Mutations of a nanobody modelled against bovine VWA7

A leucine stands where a loop runs into a helix on the target, von Willebrand factor A domain-containing protein 7 (VWA7) from Bos taurus, and marks the site considered here. All structures and binding outcomes below are computational estimates, and none has been measured.

Target sequence: ASSLSFVLDTTGSMGEEINAAKIQARHIVEQRRGTPMEPTQYVLVPFHDPGFGPVFTTSDPDSFWQQLNEMHALGGGDEPEMCLSALELALLHTPPLSDIFVFTDASPKDAFLTNRVESLTQERRCRVTFLVTEDPSRAQGRARREVLSPLRFEPYEAVALASGGEVIFTEDQYIQDVAAIVGDSIADLVTLPL

Starting nanobody sequence: QLQLVESGGGLVQPGGSLRLSCAASGFTFSSWGMAWVRQPHGKGLEYIATIYYSGSRTYYADSVKGRFTISRDNAKNTLYLQMNSLKPEDTAMYYCATPTYTGDKWEDYKGQGTQVTVSS

In silico complex, binder last:
Amino acid sequence: ASSLSFVLDTTGSMGEEINAAKIQARHIVEQRRGTPMEPTQYVLVPFHDPGFGPVFTTSDPDSFWQQLNEMHALGGGDEPEMCLSALELALLHTPPLSDIFVFTDASPKDAFLTNRVESLTQERRCRVTFLVTEDPSRAQGRARREVLSPLRFEPYEAVALASGGEVIFTEDQYIQDVAAIVGDSIADLVTLPL
Amino acid sequence: QLQLVESGGGLVQPGGSLRLSCAASGFTFSSWGMAWVRQPHGKGLEYIATIYYSGSRTYYADSVKGRFTISRDNAKNTLYLQMNSLKPEDTAMYYCATPTYTGDKWEDYKGQGTQVTVSS
Repeated sequence: ASSLSFVLDTTGSMGEEINAAKIQARHIVEQRRGTPMEPTQYVLVPFHDPGFGPVFTTSDPDSFWQQLNEMHALGGGDEPEMCLSALELALLHTPPLSDIFVFTDASPKDAFLTNRVESLTQERRCRVTFLVTEDPSRAQGRARREVLSPLRFEPYEAVALASGGEVIFTEDQYIQDVAAIVGDSIADLVTLPL
Repeated sequence: QLQLVESGGGLVQPGGSLRLSCAASGFTFSSWGMAWVRQPHGKGLEYIATIYYSGSRTYYADSVKGRFTISRDNAKNTLYLQMNSLKPEDTAMYYCATPTYTGDKWEDYKGQGTQVTVSS
């Protein structure tokens, strides 16, 4: 038995990513319905600046769908966010041998948690895949004179690698298609284009 | 206990080459990205080259692209910067850093730097 677990950035810029999570969940649920691979638990952890959580857990896919439908993008800055704190919380509530999907357009402000989260993915034997709608080479921040570190997404790469997952960088216009492809390939989710 | 020790700077004529090294200790070097940052006298800091923990991705400022090459040897905990076709405007103090590991405090952990001076 496995879980389908989402860690979802709900800041004001995340409308397309929230829709992508809904599409991915629908693909996974419908493909696995009535089979031994059907998820037995669903976990959702939203995050935004300055907070994260609460954890939503259910055994009912329709209740999970309803929780996703009630997600709304909240106001807040584009960078950075409490992504690793939310992921840690999701790992603590996700059954072992599960896939966790993280949707964000921002680098983490809590990178000091990287080693802790890496260890937890290995203890829980969960695979973590990040879908990031941002150009990692972008150097200019939102604030005047802000210069963004080219290494700002390295914590996600480290966690993904430790867990056997991947970081996928894409754009708003493609995120829904990418999420559908990832959902369709969940059993073979090791490496994906883009 | 984190330590970053830069070396390899010096005086060189325009068009010349230098190779900078950075010896790292006190943290798991192979798990974190590294950067070269320079500061011309009386000016602000500039990220000039960066490299992911694995070496799989690099970034270069436009001012050095095509002339400088960042690399790392994770077995030796050493970061390198090969600087070719040096220009007078490359004159600066050069520091190595691990800004993602240290966050906004990386400036407290950078080494003393190594001076590069390009002049006739």

Residues are numbered sequentially along each chain, not by an antibody scheme, which makes this target leucine L151. The starting nanobody, which cannot be placed reliably on the target, is the first working design.

(1) The first mutant carries T50R/R57Y, at two binder positions with no assignable contacts. It ranks as poorly as the start. Exchanging these side chains yields no credible binding geometry, and neither mutation is kept.

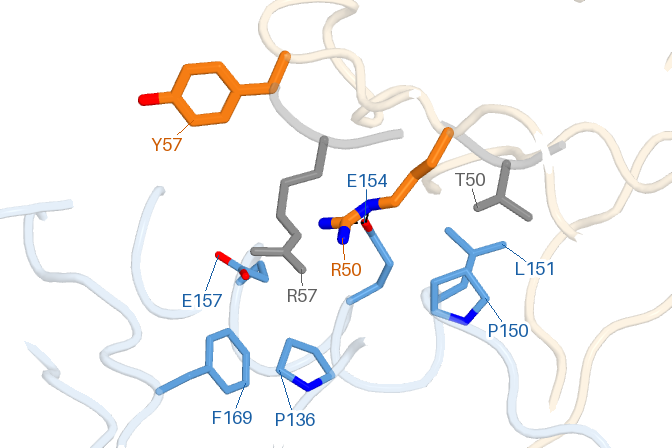
T50R/R57Y is shown with old side chains in gray, new ones in orange and target P136, P150, L151, E154, E157 and F169 in blue. Each close-up shows one of several predicted models, with close polar atoms joined by dashes; only those that persist from model to model count as bonds in the text.

(2) S31Y/T100V replaces two small polar binder residues, again without defined partners, with more hydrophobic ones. The ranking stays just as low. The complex remains too uncertain to interpret, and the starting sequence is retained.

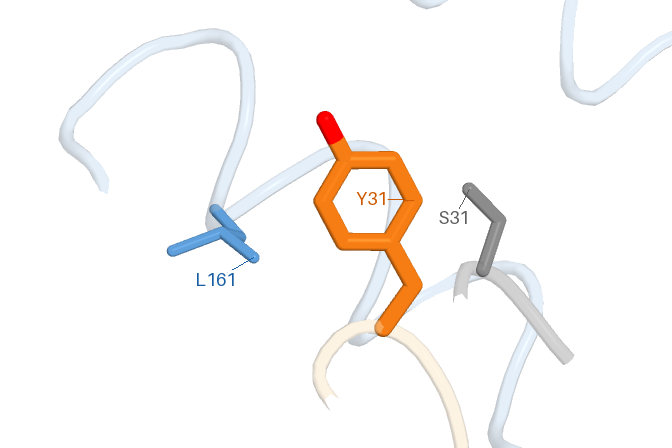
S31Y is shown with target L161.

(3) Y52R puts a long, positively charged side chain in place of a binder tyrosine whose contacts are undetermined. The mutation is predicted to improve binding greatly. The nanobody now adopts a well-defined position, with R52 forming salt bridges to target E157 and E166. Arginine can engage both carboxylates with a charge that tyrosine lacks, which probably anchors the complex. This mutant becomes the working design.

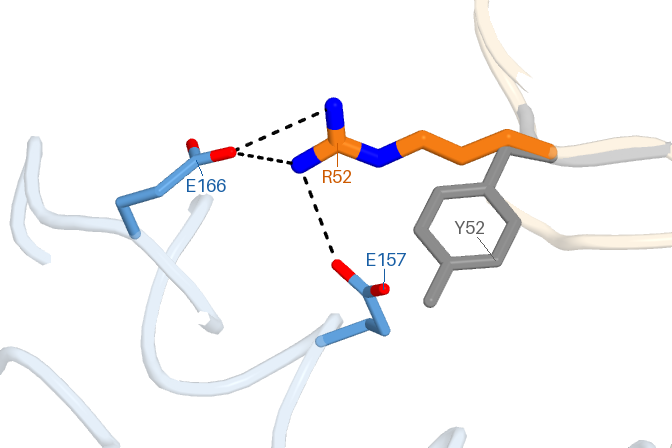
Y52R is shown with target E157 and E166, the old binder laid onto the new pose.

(4) M34I/T50W/R52Y/R57Y alters four binder residues. M34 grazes target L151, T50 rests against P150, R52 pairs with E157 and E166, and R57 pairs with E157 while lying against F169. The mutant ranks far worse, has no reliable placement and is dropped. Removing both arginines from the acidic patch is a likely cause, although the bulky tryptophan and M34I cannot be judged separately.

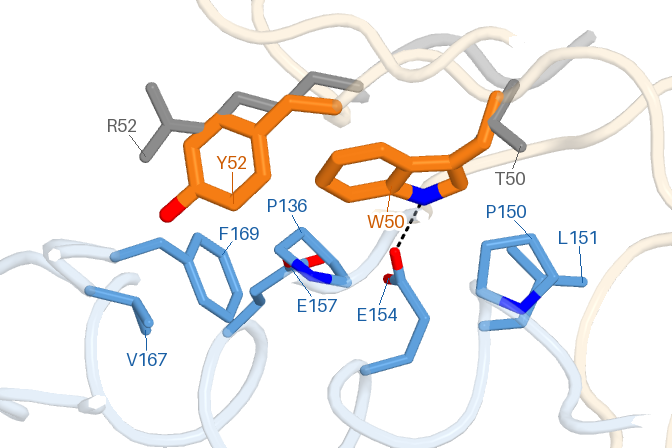
T50W/R52Y is shown with target P136, P150, L151, E154, E157, V167 and F169.

(5) In R52E/W106L/D108L, the binder residues replaced are the arginine bridging target E157 and E166, a tryptophan contacting A111 and P155, and an aspartate hydrogen-bonded to S149. Together the mutations are predicted to impair binding severely. No trustworthy complex emerges, and they are discarded. A glutamate at position 52 would plausibly be repelled by the target's glutamates, but either leucine may also contribute.

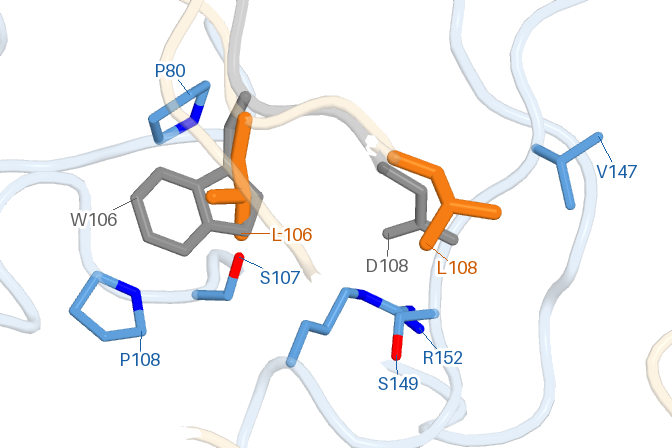
W106L/D108L is shown with target P80, S107, P108, V147, S149 and R152, the old binder laid onto the new pose.

(6) W32Y/T50F/T100R/K105T changes binder W32, which lies against target E154 and A158, and T50, which touches P150. Binder T100 and K105 have no persistent partners. This mutant ranks better, and all four mutations enter the working design. F50 spreads across target P136, P150 and L151, whereas Y32 only brushes E154, and R100 and T105 make no lasting contact. Binder R52 gains a hydrogen bond to the backbone of target V167. Binder Y101 trades packing against target F112 for a hydrogen bond to its backbone and contact with T114. Fuller coverage of the nonpolar patch by F50 may explain the gain, but no mutation is isolated here.

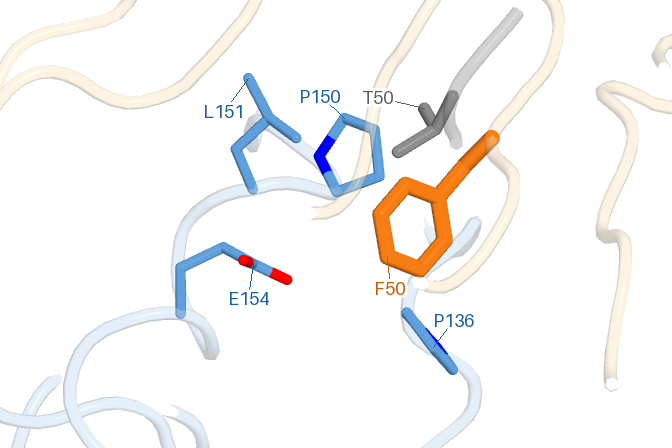
T50F is shown with target P136, P150, L151 and E154.

(7) S31K lengthens a binder serine that makes no regular contact with the target. Predicted binding is essentially unchanged. K31 reaches target L161, binder Y59 meets F169, and the backbone of binder Y60 hydrogen-bonds to S137. These added contacts bring no evident benefit, and the working design keeps S31.

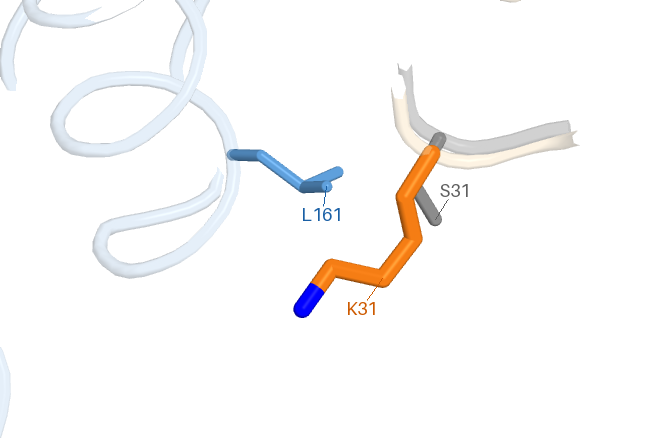
S31K is shown with target L161.

(8) S31K/F50H combines the same mutation with replacement of the binder phenylalanine covering target P136, P150 and L151. The mutant ranks about level with the working design and is not adopted. K31 now forms a salt bridge with target E118, while H50 touches only P150. Binder R52 lies along E157 and pairs with E166, binder R57 takes over its hydrogen bond to the V167 backbone, and binder Y101 leaves T114. The new charge pairs may offset reduced packing, or histidine's flat ring may be an adequate substitute.

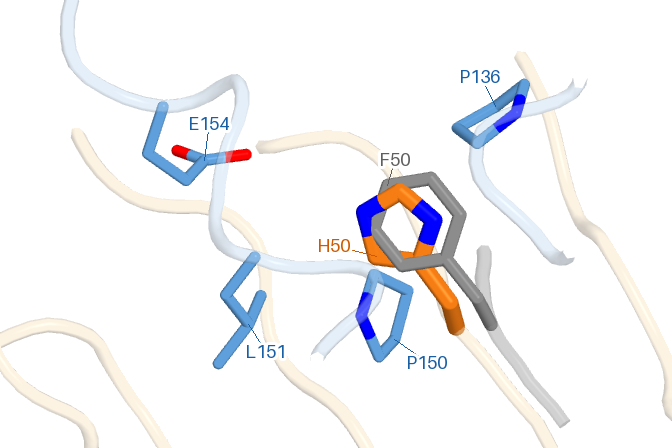
F50H is shown with target P136, P150, L151 and E154.

(9) F50N exchanges that same binder ring, with its contacts to target P136, P150 and L151, for a small amide. The mutation is predicted to impair binding slightly. N50 retains only P150. Binder R52 again gains contact with E157 and a salt bridge to E166 while releasing V167, and binder Y101 settles against F112. Poorer coverage of the nonpolar patch probably accounts for the small loss, and F50 stays.

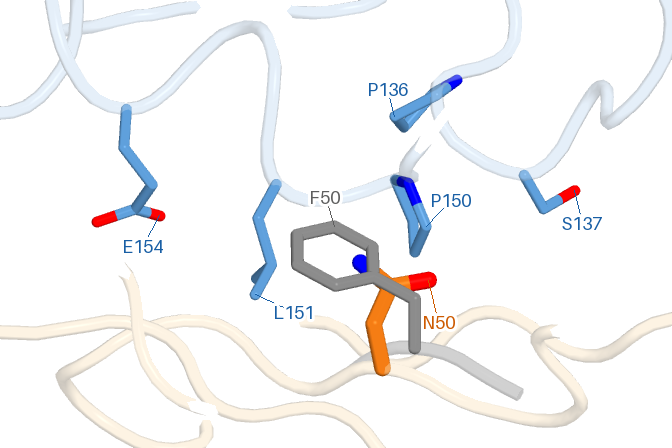
F50N is shown with target P136, S137, P150, L151 and E154.

(10) F50Y adds a hydroxyl to the binder ring lying over target P136, P150 and L151. The mutant ranks slightly better and becomes the working design. Y50 gives up P136 but keeps P150 and L151 and hydrogen-bonds to E154. Binder R52 shifts from the V167 backbone to lie against E157 and pair with E166, binder R57 gains a salt bridge to E157, and binder W106 loses touch with A158. A similar R52 shift accompanies histidine and asparagine, so the modest advantage more likely comes from a ring that also bonds to E154, perhaps helped by R57.

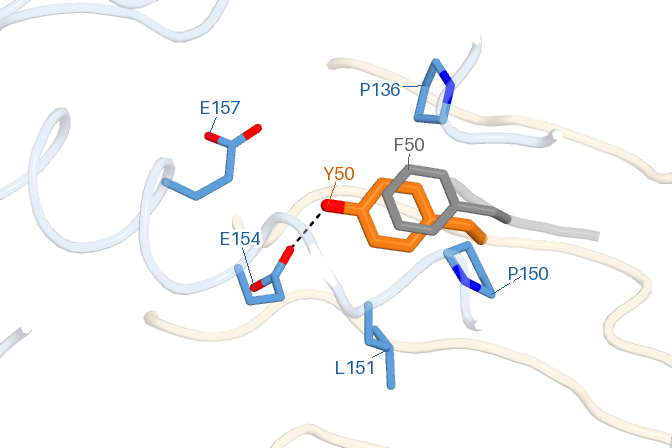
F50Y is shown with target P136, P150, L151, E154 and E157.

(11) T105I removes the hydroxyl from a binder position that has no stable target partner. The ranking hardly moves. I105 finds no partner either, which probably explains the indifference. Elsewhere, binder Y50 adds packing against target E154, and binder R57 loses a hydrogen bond to the V167 backbone. T105 is retained.

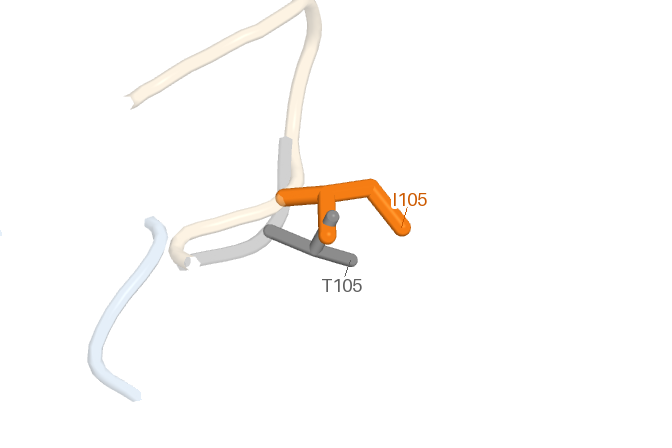
T105I is shown with no target residue close enough to be drawn.

(12) D108L substitutes a nonpolar side chain for the binder aspartate that hydrogen-bonds to target S149 and touches L151. This single mutation is predicted to impair binding greatly. The nanobody can no longer be placed with confidence, and D108 is kept. Leucine is similar in shape but has no side-chain acceptor for the serine hydroxyl, suggesting that polar chemistry matters here despite the neighbouring L151.

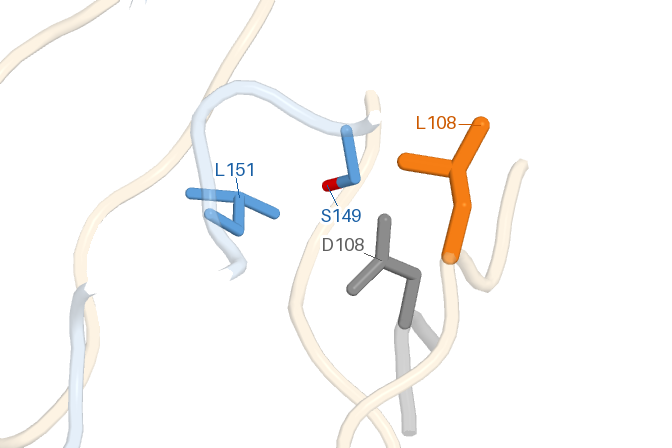
D108L is shown with target S149 and L151.

(13) S31K/Y50L replaces the unengaged binder serine and the tyrosine that covers target P150 and L151 and bonds to E154. The mutant ranks worse and is set aside. K31 only skims target L161, and L50 contacts P136 and P150 but neither L151 nor E154. Binder R52 loses its packing against E157, and binder R57 loses both its E157 salt bridge and its F169 contact. Because S31K alone is neutral in an earlier working design, Y50L is the likelier cause, implying that hydrophobicity cannot stand in for the tyrosine ring.

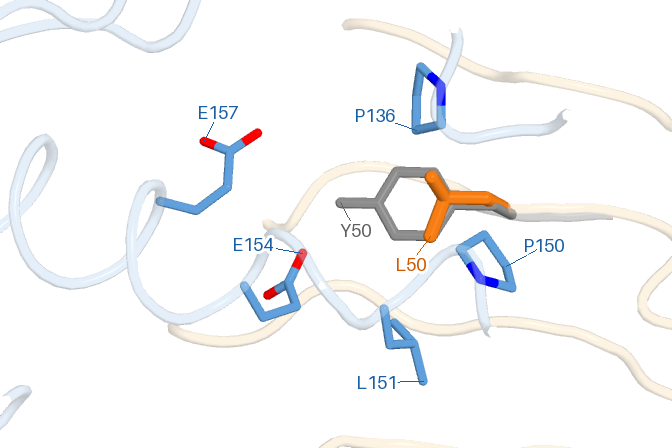
Y50L is shown with target P136, P150, L151, E154 and E157.

(14) Y53N/D108N places asparagine at binder Y53, which leans on target L161, and at D108, which bonds to S149 and touches L151. The mutant ranks far worse. It lacks a dependable binding geometry and is not carried forward. Asparagine preserves aspartate's size but not its charge, so this result and D108L both fit a need for the carboxylate. Loss of the Y53 ring could also be responsible.

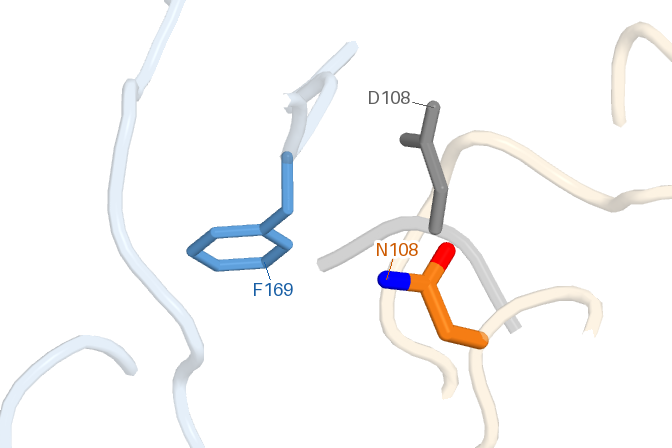
D108N is shown with target F169, the old binder laid onto the new pose.

The best design overall is mutant 10, which differs from the start by W32Y/T50Y/Y52R/T100R/K105T. It ranks far better than the starting nanobody, and its interface is predicted with confidence.

Final nanobody sequence: QLQLVESGGGLVQPGGSLRLSCAASGFTFSSYGMAWVRQPHGKGLEYIAYIRYSGSRTYYADSVKGRFTISRDNAKNTLYLQMNSLKPEDTAMYYCATPRYTGDTWEDYKGQGTQVTVSS

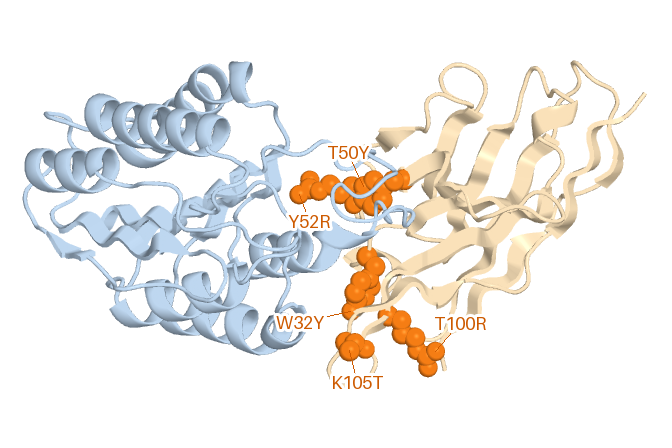
The final complex is shown with the target in pale blue, the binder in pale orange and side chains that differ from the start as orange spheres.

The predictions favor a binder that brings positive charge to target E157 and E166 while enclosing P150 and L151. Arginine at binder position 52 has the clearest support, with R57 sharing E157 and reaching V167 and F169. Position 50 does best with a single aromatic ring, and tyrosine has a slight edge, probably through its bond to E154. Aspartate is favored at position 108, facing target S149.

In the model, binder A35, Y47, Y59 and P99 add packing around the target's proline and leucine patch, Y53 covers L161, and Y101 and W106 engage the helix bearing A111 and F112, although none is tested alone. Lysine at binder position 31 and isoleucine at 105 offer no predicted gain. The predictions disfavor leucine at 108 and, more mildly, asparagine and probably leucine at 50. On the less certain evidence of combined mutations, they also argue against removing the arginines at 52 and 57, reversing the charge at 52, neutralizing D108, or shrinking Y53 or W106.